Biochemist: The target is an antibiotic biosynthesis monooxygenase from Ruegeria, and the design is a 94-residue minibinder.

Target sequence: MTEDVYWILRLTLKDGQDKVFETLMGEMVAATLKESGAKAYEWHRSGSAVHIYERYGSADDALIHLGHFRSNFASRFTAILEPTGMDVYGAVNDELRKALSAMGAQFYDHVGGFGR

Starting binder: SRRRRGRFSYVGFFFAFILDGFKDEYEAFRRRVGAADVDDADPDAFLARLRREDIEIYHAVEAVARFLGTSPRRALRFVQREGFPALRALIDAQ

Predicted starting complex, target first:
């Protein structure tokens, strides 16, 4: 069994923000790479639709990341990206569940399969 | 929307990541600098100071101003005079 927690955050990029987006994404990827608990942090794009796949080694590792995001990036992030959904998987603890539930994230139970 | 279960809330995202973070950082700054020096500061001078000394608080003021449809100066002045409970109530009324 894995202690990982992971999710897909879905957003819409505001018109005319491509340059700011590339700069901000680069900063956030570099910062998240420094987190020992971050296992995957992958940004994907189709037109204005942006999906961020994030995987952390534990719920506590995810909470550390959310703290860094809140402290360093959240205000600039919301200036150019509008969150539209979040689907959450894995070993969520009570604290992380409360934080993500407040924004209306959907939680899914594991029902089969594996990851490496 | 057609589906209500698990509907994502932009206001909830804003509260979790912008407002609560802003409150915590602002109060830490206020403790560090001195309450009178923050609460009585000219908001234009204070914005300039935040831009130099705590860029993240400055960005948070900009985010709040955007959410409320007002200027950073007016948003900061509101916080100085009314505090975070009043700001939260104002945002919630939008």
């Amino acid at each position: 069994m894995t202690e990982d927690v992971y999710w897909i955050l879905r957003l819409t990029l505001k018109d005319g923000q491509d340059k700011v987006f590339e700069t901000l994404m680069g900063e956030m990827v570099a910062a998240t790479l420094k987190e020992s608990g971050a296992k995957a942090y992958e940004w994907h794009r189709s037109g204005s639709a942006v999906h961020i796949y994030e995987r952390y080694g534990s719920a506590d590792d995810a909470l550390i990341h959310l703290g860094h995001f809140r402290s360093n990036f959240a205000s600039r992030f919301t200036a150019i990206l509008e969150p539209t959904g979040m689907d959450v998987y894995g070993a969520v603890n009570d604290e992380l569940r409360k934080a993500l539930s407040a924004m209306g994230a959907q939680f899914y139970d594991h029902v089969g399969g594996f990851g490496r | 929307s057609r589906r209500r279960r698990g509907r994502f809330s932009y206001v909830g995202f804003f509260f979790a990541f912008i407002l609560d973070g802003f409150k915590d950082e602002y109060e830490a700054f206020r403790r560090r600098v001195g309450a009178a020096d923050v609460d009585d500061a000219d908001p234009d001078a204070f914005l300039a100071r935040l831009r130099r000394e705590d860029i993240e608080i400055y960005h948070a003021v900009e985010a709040v101003a955007r959410f409320l449809g007002t200027s950073p100066r007016r948003a900061l002045r509101f916080v100085q005079r009314e505090g975070f409970p009043a700001l939260r109530a104002l945002i919630d009324a939008q």

Where do they meet?

Structural biologist: The site spans the target's helical residues from Leu66 to Ala79, a strand from Pro83 to Met86, and the region around Met103. The binder faces it with its opening loop and its first and fourth helices. All the structures and binding outcomes here are computed, not measured.

Biochemist: The starting binder is our reference until a variant beats it. How do glycine 6 to glutamate and phenylalanine 17 to aspartate together affect the favourability of binding?

Structural biologist: It is predicted to go down. In the reference, loop residue Gly6 only grazes target Gly104, while Phe17 in the first helix rests against target Leu66, Phe69 and Met103. The variant has no reliable placement. A charge in that hydrophobic patch is probably costly, but the two substitutions are not separated.

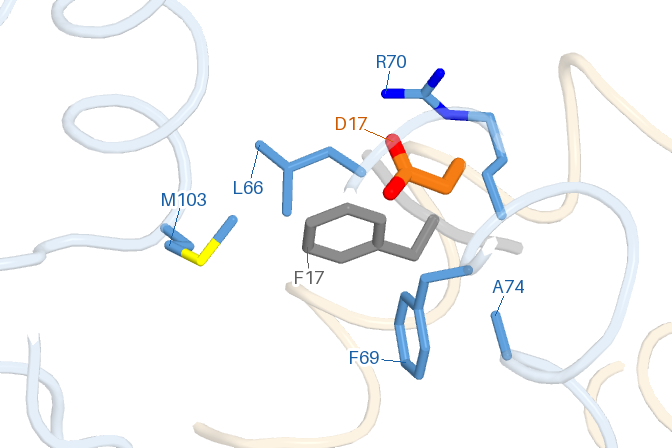
Phenylalanine 17 to aspartate, overlaid on the earlier pose, with the old side chain gray, the new one orange, and target Leu66, Phe69, Arg70, Ala74 and Met103 blue. Throughout, dashed lines are the polar contacts of just the one model drawn; the text follows the consensus of the predictions, so the two can differ.

Biochemist: Does alanine 63 to leucine improve affinity?

Structural biologist: No, predicted affinity drops. Ala63, in the fourth helix, sits against target Ser75, and with leucine the binding arrangement becomes uncertain. There may be too little room for a larger side chain.

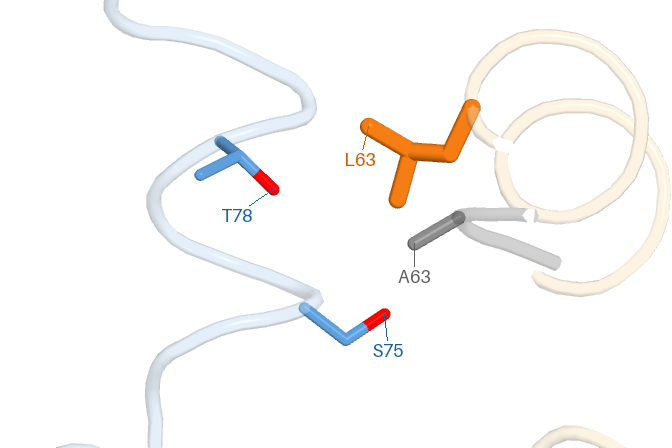
Alanine 63 to leucine, beside target Ser75 and Thr78.

Biochemist: Alanine 16 to valine would impair recognition of the target. True?

Structural biologist: Not true; recognition is predicted to improve, and this becomes the reference. Ala16 in the first helix only brushes target Arg70 and Met103, whereas valine nestles against Met103. Its extra methyl groups plausibly improve the hydrophobic fit, although binder Glu56 loses contact with target Ser71.

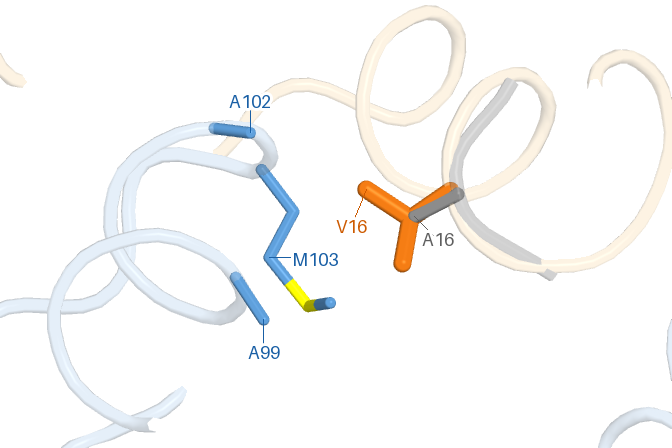
Alanine 16 to valine, with target Ala99, Ala102 and Met103.

Biochemist: What does arginine 7 to methionine do to the favourability of binding?

Structural biologist: It falls sharply in the prediction. Arg7, in the loop, hardly touches target Gly104, yet the variant cannot be placed with confidence. That faint contact doesn't explain the loss.

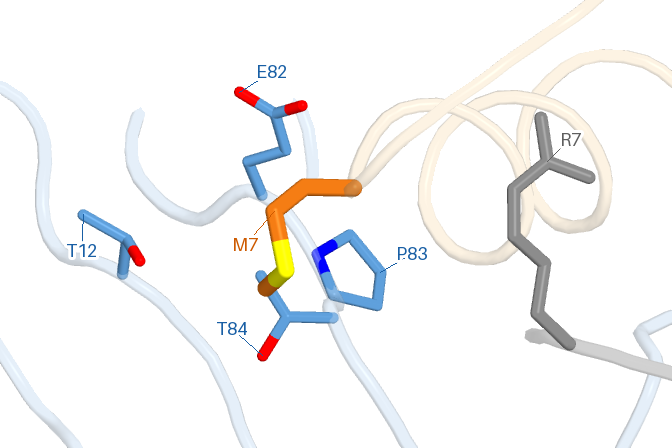
Arginine 7 to methionine, overlaid on the earlier pose, with target Thr12, Glu82, Pro83 and Thr84.

Biochemist: Is affinity better with alanine 60 to aspartate?

Structural biologist: No, computed affinity drops steeply. Ala60 in the fourth helix just reaches target Ser75, and the variant has no dependable pose. The contacts leave it unclear why aspartate fares so badly in this background.

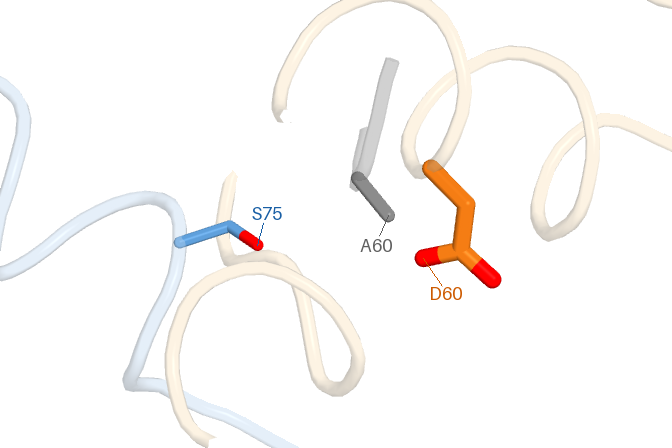
Alanine 60 to aspartate, overlaid on the earlier pose, beside target Ser75.

Biochemist: Phenylalanine 8 to valine would impair recognition. True?

Structural biologist: True, and severely, according to the prediction. From the loop, Phe8 lies across target Pro83, Thr84, Gly85, Met86 and Met103. With valine, no convincing complex emerges. A short, branched side chain probably cannot cover the same surface.

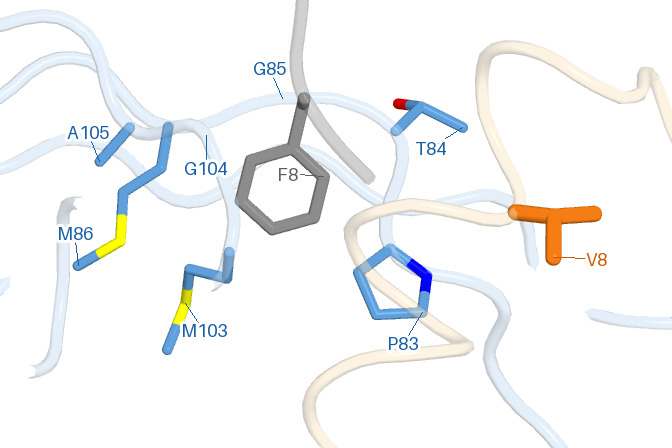
Phenylalanine 8 to valine, overlaid on the earlier pose, with target Pro83 to Met86 and Met103 to Ala105.

Biochemist: How does binding respond to isoleucine 18 to lysine?

Structural biologist: It is expected to become far less favourable. Ile18 in the first helix leans on target Ala74 and Ser75, while the lysine variant has no trustworthy placement. This spot seems to suit a compact hydrophobic group better than a long, charged one.

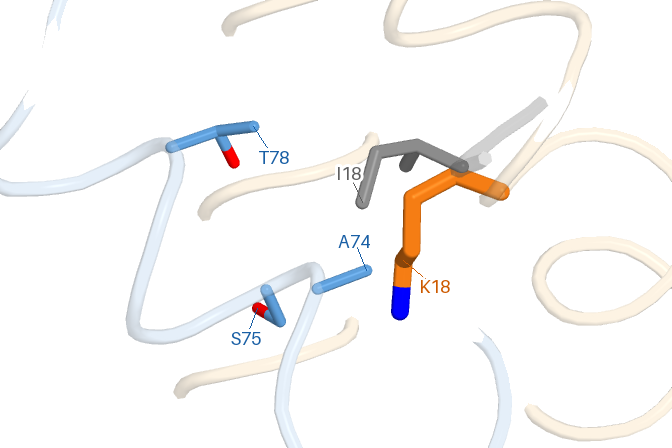
Isoleucine 18 to lysine, with target Ala74, Ser75 and Thr78.

Biochemist: Does glutamate 25 to lysine improve affinity?

Structural biologist: Yes, predicted affinity improves greatly, giving a new reference. Glu25 in the first helix has no consistent partner, but lysine hydrogen-bonds to the backbone of target Ser71. Lysine can donate to a backbone carbonyl, as a carboxylate cannot, which may explain the gain.

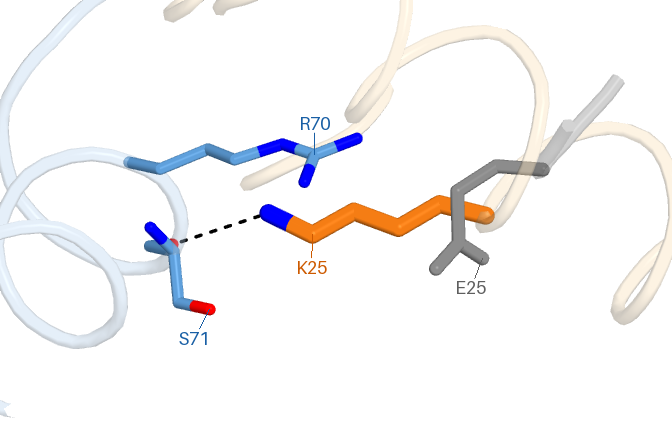
Glutamate 25 to lysine, with target Arg70 and Ser71.

Biochemist: Phenylalanine 17 to methionine would impair recognition. Is that so?

Structural biologist: Yes, modelled recognition is impaired. Methionine keeps the ring's contacts with target Leu66, Phe69 and Met103 but loses Arg70, and binder Ser9 stops packing against Met103. A flexible chain may fill this patch less well than a broad ring.

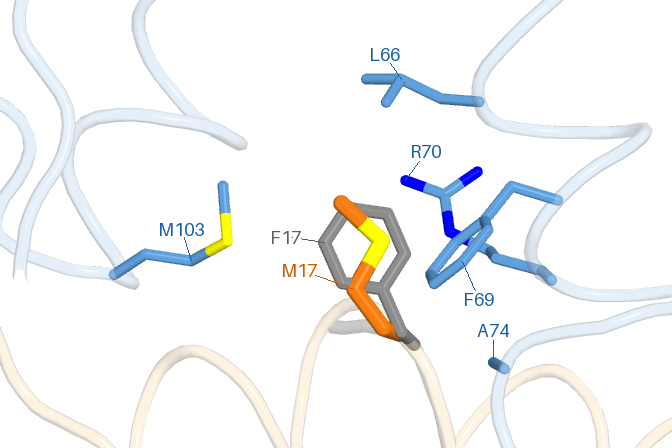
Phenylalanine 17 to methionine, with target Leu66, Phe69, Arg70, Ala74 and Met103.

Biochemist: How is the favourability of binding affected by isoleucine 18 to phenylalanine?

Structural biologist: It is predicted to go down a long way. Ile18 now touches target Ala74, Ser75 and Thr78, whereas phenylalanine leaves the pose unresolved. Taken with the lysine round, this suggests that shape matters and hydrophobicity alone is insufficient.

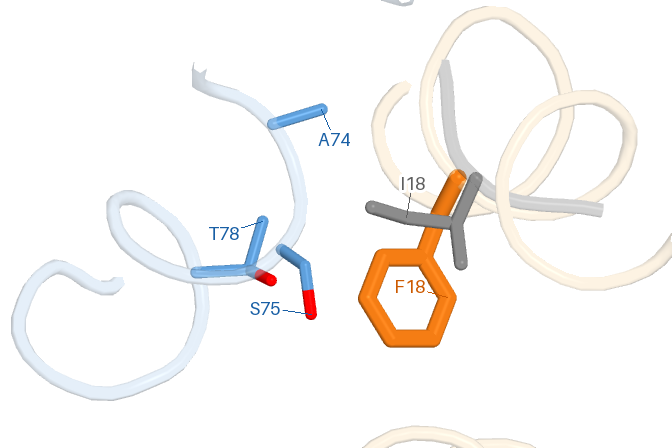
Isoleucine 18 to phenylalanine, with target Ala74, Ser75 and Thr78.

Biochemist: Do phenylalanine 8 to methionine and serine 9 to valine together improve affinity?

Structural biologist: No, expected affinity drops heavily. Met8 gives up the ring's hold on the target strand and only skims Met103. Ser9 packs against target Met103 and shares a backbone hydrogen bond with it; Val9 instead meets target Pro83, Thr84, Gly85 and Gly104. Binder Arg5 gains a hydrogen bond to target Gln106, and binder Val16 reaches target Ala102, but these apparently don't compensate. Neither substitution can be blamed alone.

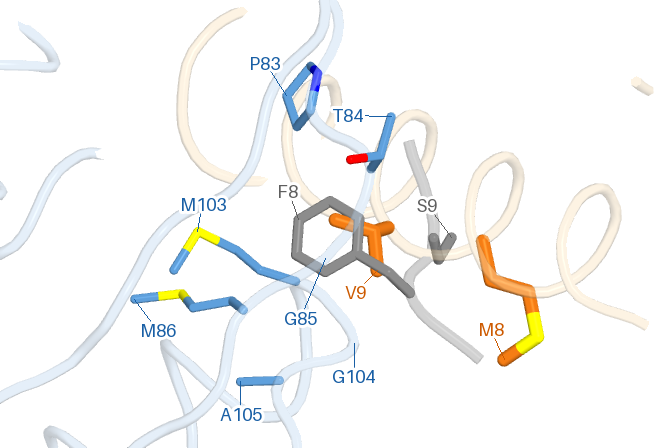
Phenylalanine 8 to methionine and serine 9 to valine, with target Pro83 to Met86 and Met103 to Ala105.

Biochemist: Arginine 7 to glutamine with alanine 60 to aspartate would impair recognition. True?

Structural biologist: Not true; predicted recognition improves, and both enter the reference. Gln7, like arginine, only grazes target Met103 and Gly104, while Asp60 turns a faint contact with target Ser75 into a hydrogen bond. That bond may help, but Asp60 alone fares badly in the earlier background with Arg7 and Glu25. Its effect seems to depend on context, so the credit stays with the pair.

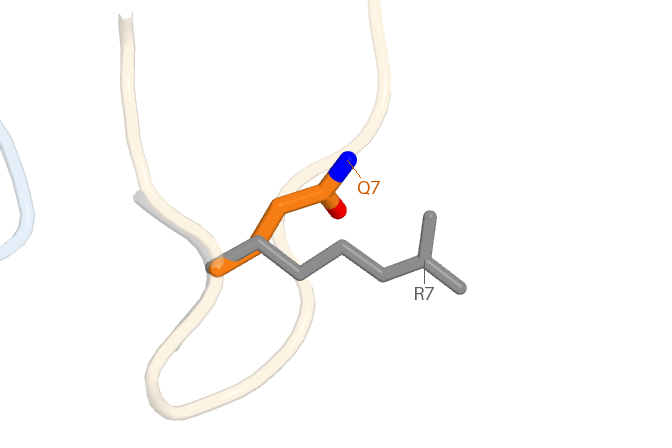
Arginine 7 to glutamine, with no target residue close enough to draw.

Biochemist: What happens to binding with valine 16 to leucine and glycine 21 to glutamine?

Structural biologist: It is computed to be much less favourable. Leu16 keeps valine's backbone hydrogen bond to target Arg70 and its contact with Met103, and adds target Ala99. Gln21, also in the first helix, presses against Arg70, which glycine scarcely reaches, and binder Phe17 gains contact with Arg70 too. These added contacts don't explain the loss or identify which substitution causes it.

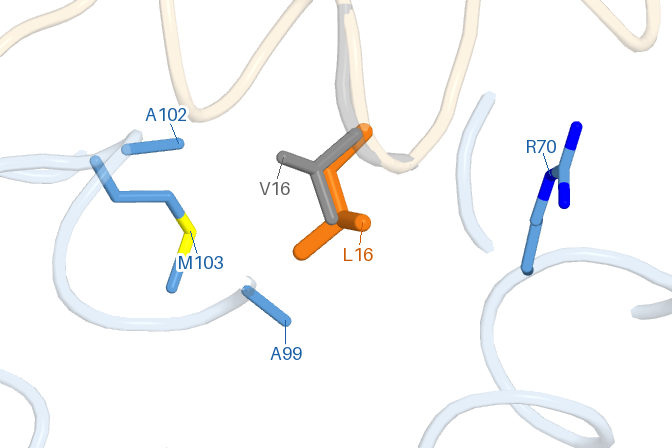
Valine 16 to leucine, with target Arg70, Ala99, Ala102 and Met103.

Biochemist: Does arginine 66 to lysine raise affinity?

Structural biologist: No, predicted affinity falls sharply. Binder Arg66, in the fourth helix, hydrogen-bonds to the backbone of target Ser75 and rests on target Ala79. Lysine loses both but remains near the positive charge of target Lys14, so the repulsion may go uncompensated. Elsewhere, binder Lys25 gains packing with target Ser71, and binder Ser9 loses its packing with target Met103.

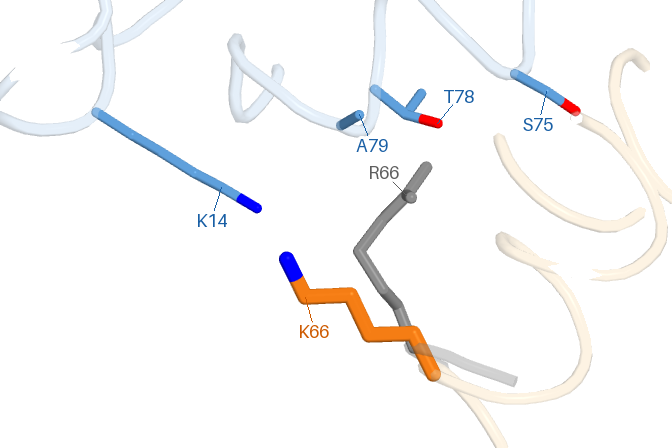
Arginine 66 to lysine, with target Lys14, Ser75, Thr78 and Ala79.

Biochemist: Glycine 21 to proline would impair recognition. True?

Structural biologist: Not true; modelled recognition stays about level, and the reference keeps glycine. Proline firms up glycine's marginal contact with target Arg70, and binder Phe17 also reaches that residue, without evident benefit.

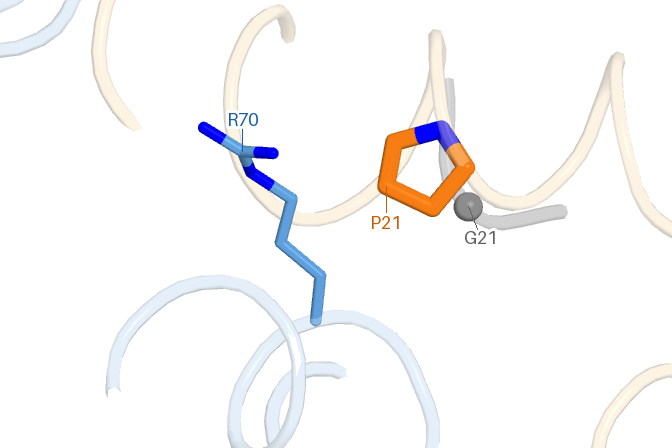
Glycine 21 to proline, beside target Arg70.

Biochemist: How does glutamate 56 to asparagine affect the favourability of binding?

Structural biologist: It goes up in the prediction, and Asn56 joins the reference. Glu56, in the fourth helix, lies against target Asn72 and forms a salt bridge with target Arg76. Asparagine trades these for a hydrogen bond to Asn72. The shorter, neutral amide may fit better and cost less to take out of water.

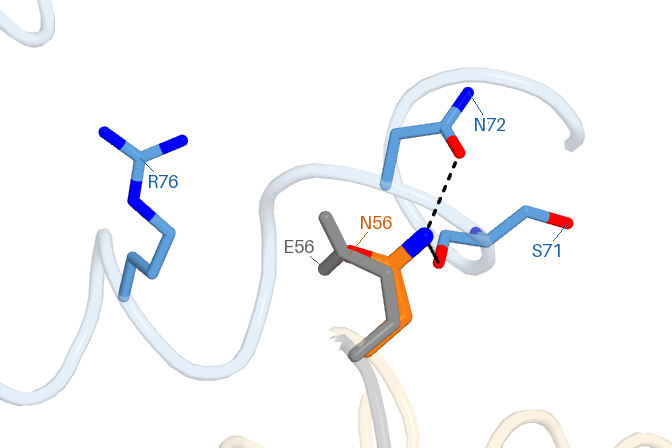
Glutamate 56 to asparagine, with target Ser71, Asn72 and Arg76.

Biochemist: Does serine 1 to glutamate improve affinity?

Structural biologist: No, predicted affinity is about steady, so serine stays. Neither residue makes lasting contact with the target from the tip of the opening loop.

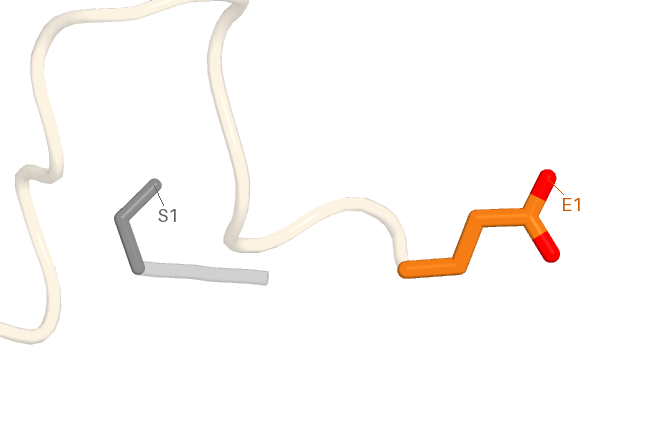
Serine 1 to glutamate, with the old binder overlaid on the new pose and no target residue near enough to draw.

Biochemist: Phenylalanine 8 to histidine would impair recognition. True?

Structural biologist: True, predicted recognition is greatly impaired. Histidine keeps none of Phe8's contacts with the target strand or Met103, and the binder shifts. Its Ser9 loses both the hydrogen bond and the packing with target Met103, its Phe13 leaves target Phe69, and its Phe14 moves onto target Phe69, Phe77 and Thr78. A smaller, more polar ring seems unable to anchor the loop.

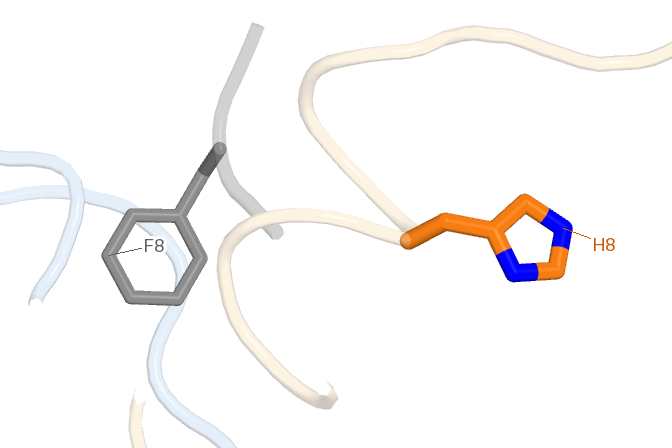
Phenylalanine 8 to histidine, with the old binder overlaid on the new pose and no target residue near enough to draw.

Biochemist: What does alanine 63 to glycine do to the favourability of binding?

Structural biologist: It is predicted to go down. Without the methyl group, packing against target Ser75 dwindles to a light touch, and glycine may also loosen the helix. Since leucine loses too, alanine looks well sized for this gap.

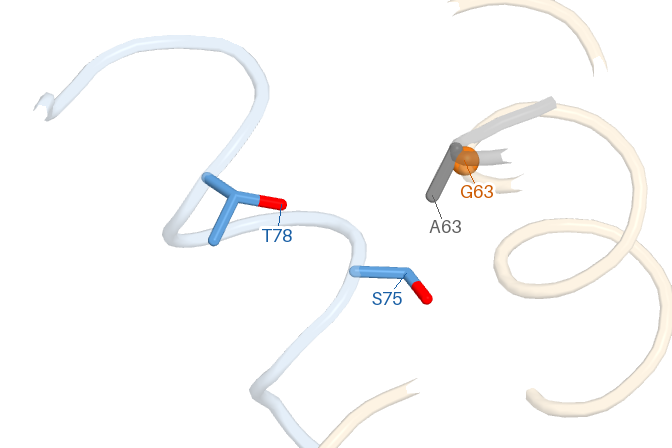
Alanine 63 to glycine, beside target Ser75 and Thr78.

Biochemist: Which design comes out best overall?

Structural biologist: The one carrying arginine 7 to glutamine, alanine 16 to valine, glutamate 25 to lysine, glutamate 56 to asparagine and alanine 60 to aspartate. It is predicted to bind far better than the start, with a confidently modelled interface.

Its sequence: SRRRRGQFSYVGFFFVFILDGFKDKYEAFRRRVGAADVDDADPDAFLARLRREDINIYHDVEAVARFLGTSPRRALRFVQREGFPALRALIDAQ

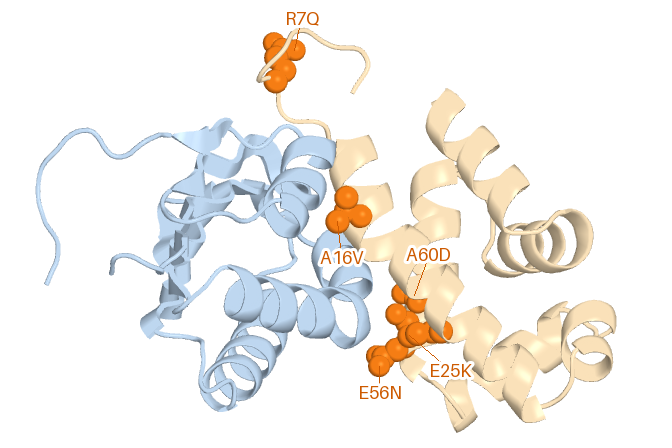
The whole final complex, with the target pale blue, the binder pale orange, and side chains that differ from the start as orange spheres.

Biochemist: So what does this target want from a binder?

Structural biologist: The predictions favour a hydrophobic centre with closely matched shapes. Binder Phe8 covers the target strand, Phe17 fills the patch formed by target Leu66, Phe69 and Met103, Val16 meets Met103, and Ile18 fits against target Ala74, Ser75 and Thr78. Binder Tyr10 and Phe13 add packing, though neither is varied, and Ser9 pairs its backbone with target Met103.

Around that centre, they favour hydrogen bonds from binder Lys25 to the target backbone at Arg70 and Ser71, from Asn56 to target Asn72, and from Arg66 to the backbone of target Ser75. Binder Asp60 also bonds to Ser75, but is favoured only in the background containing Gln7 and Lys25. Position 63 prefers alanine.

They argue against replacing the phenylalanines at binder positions 8 and 17, putting charge or a ring at 18, enlarging or shrinking 63, and using methionine at 7 or lysine at 66. Extra contacts alone do not ensure better predicted binding.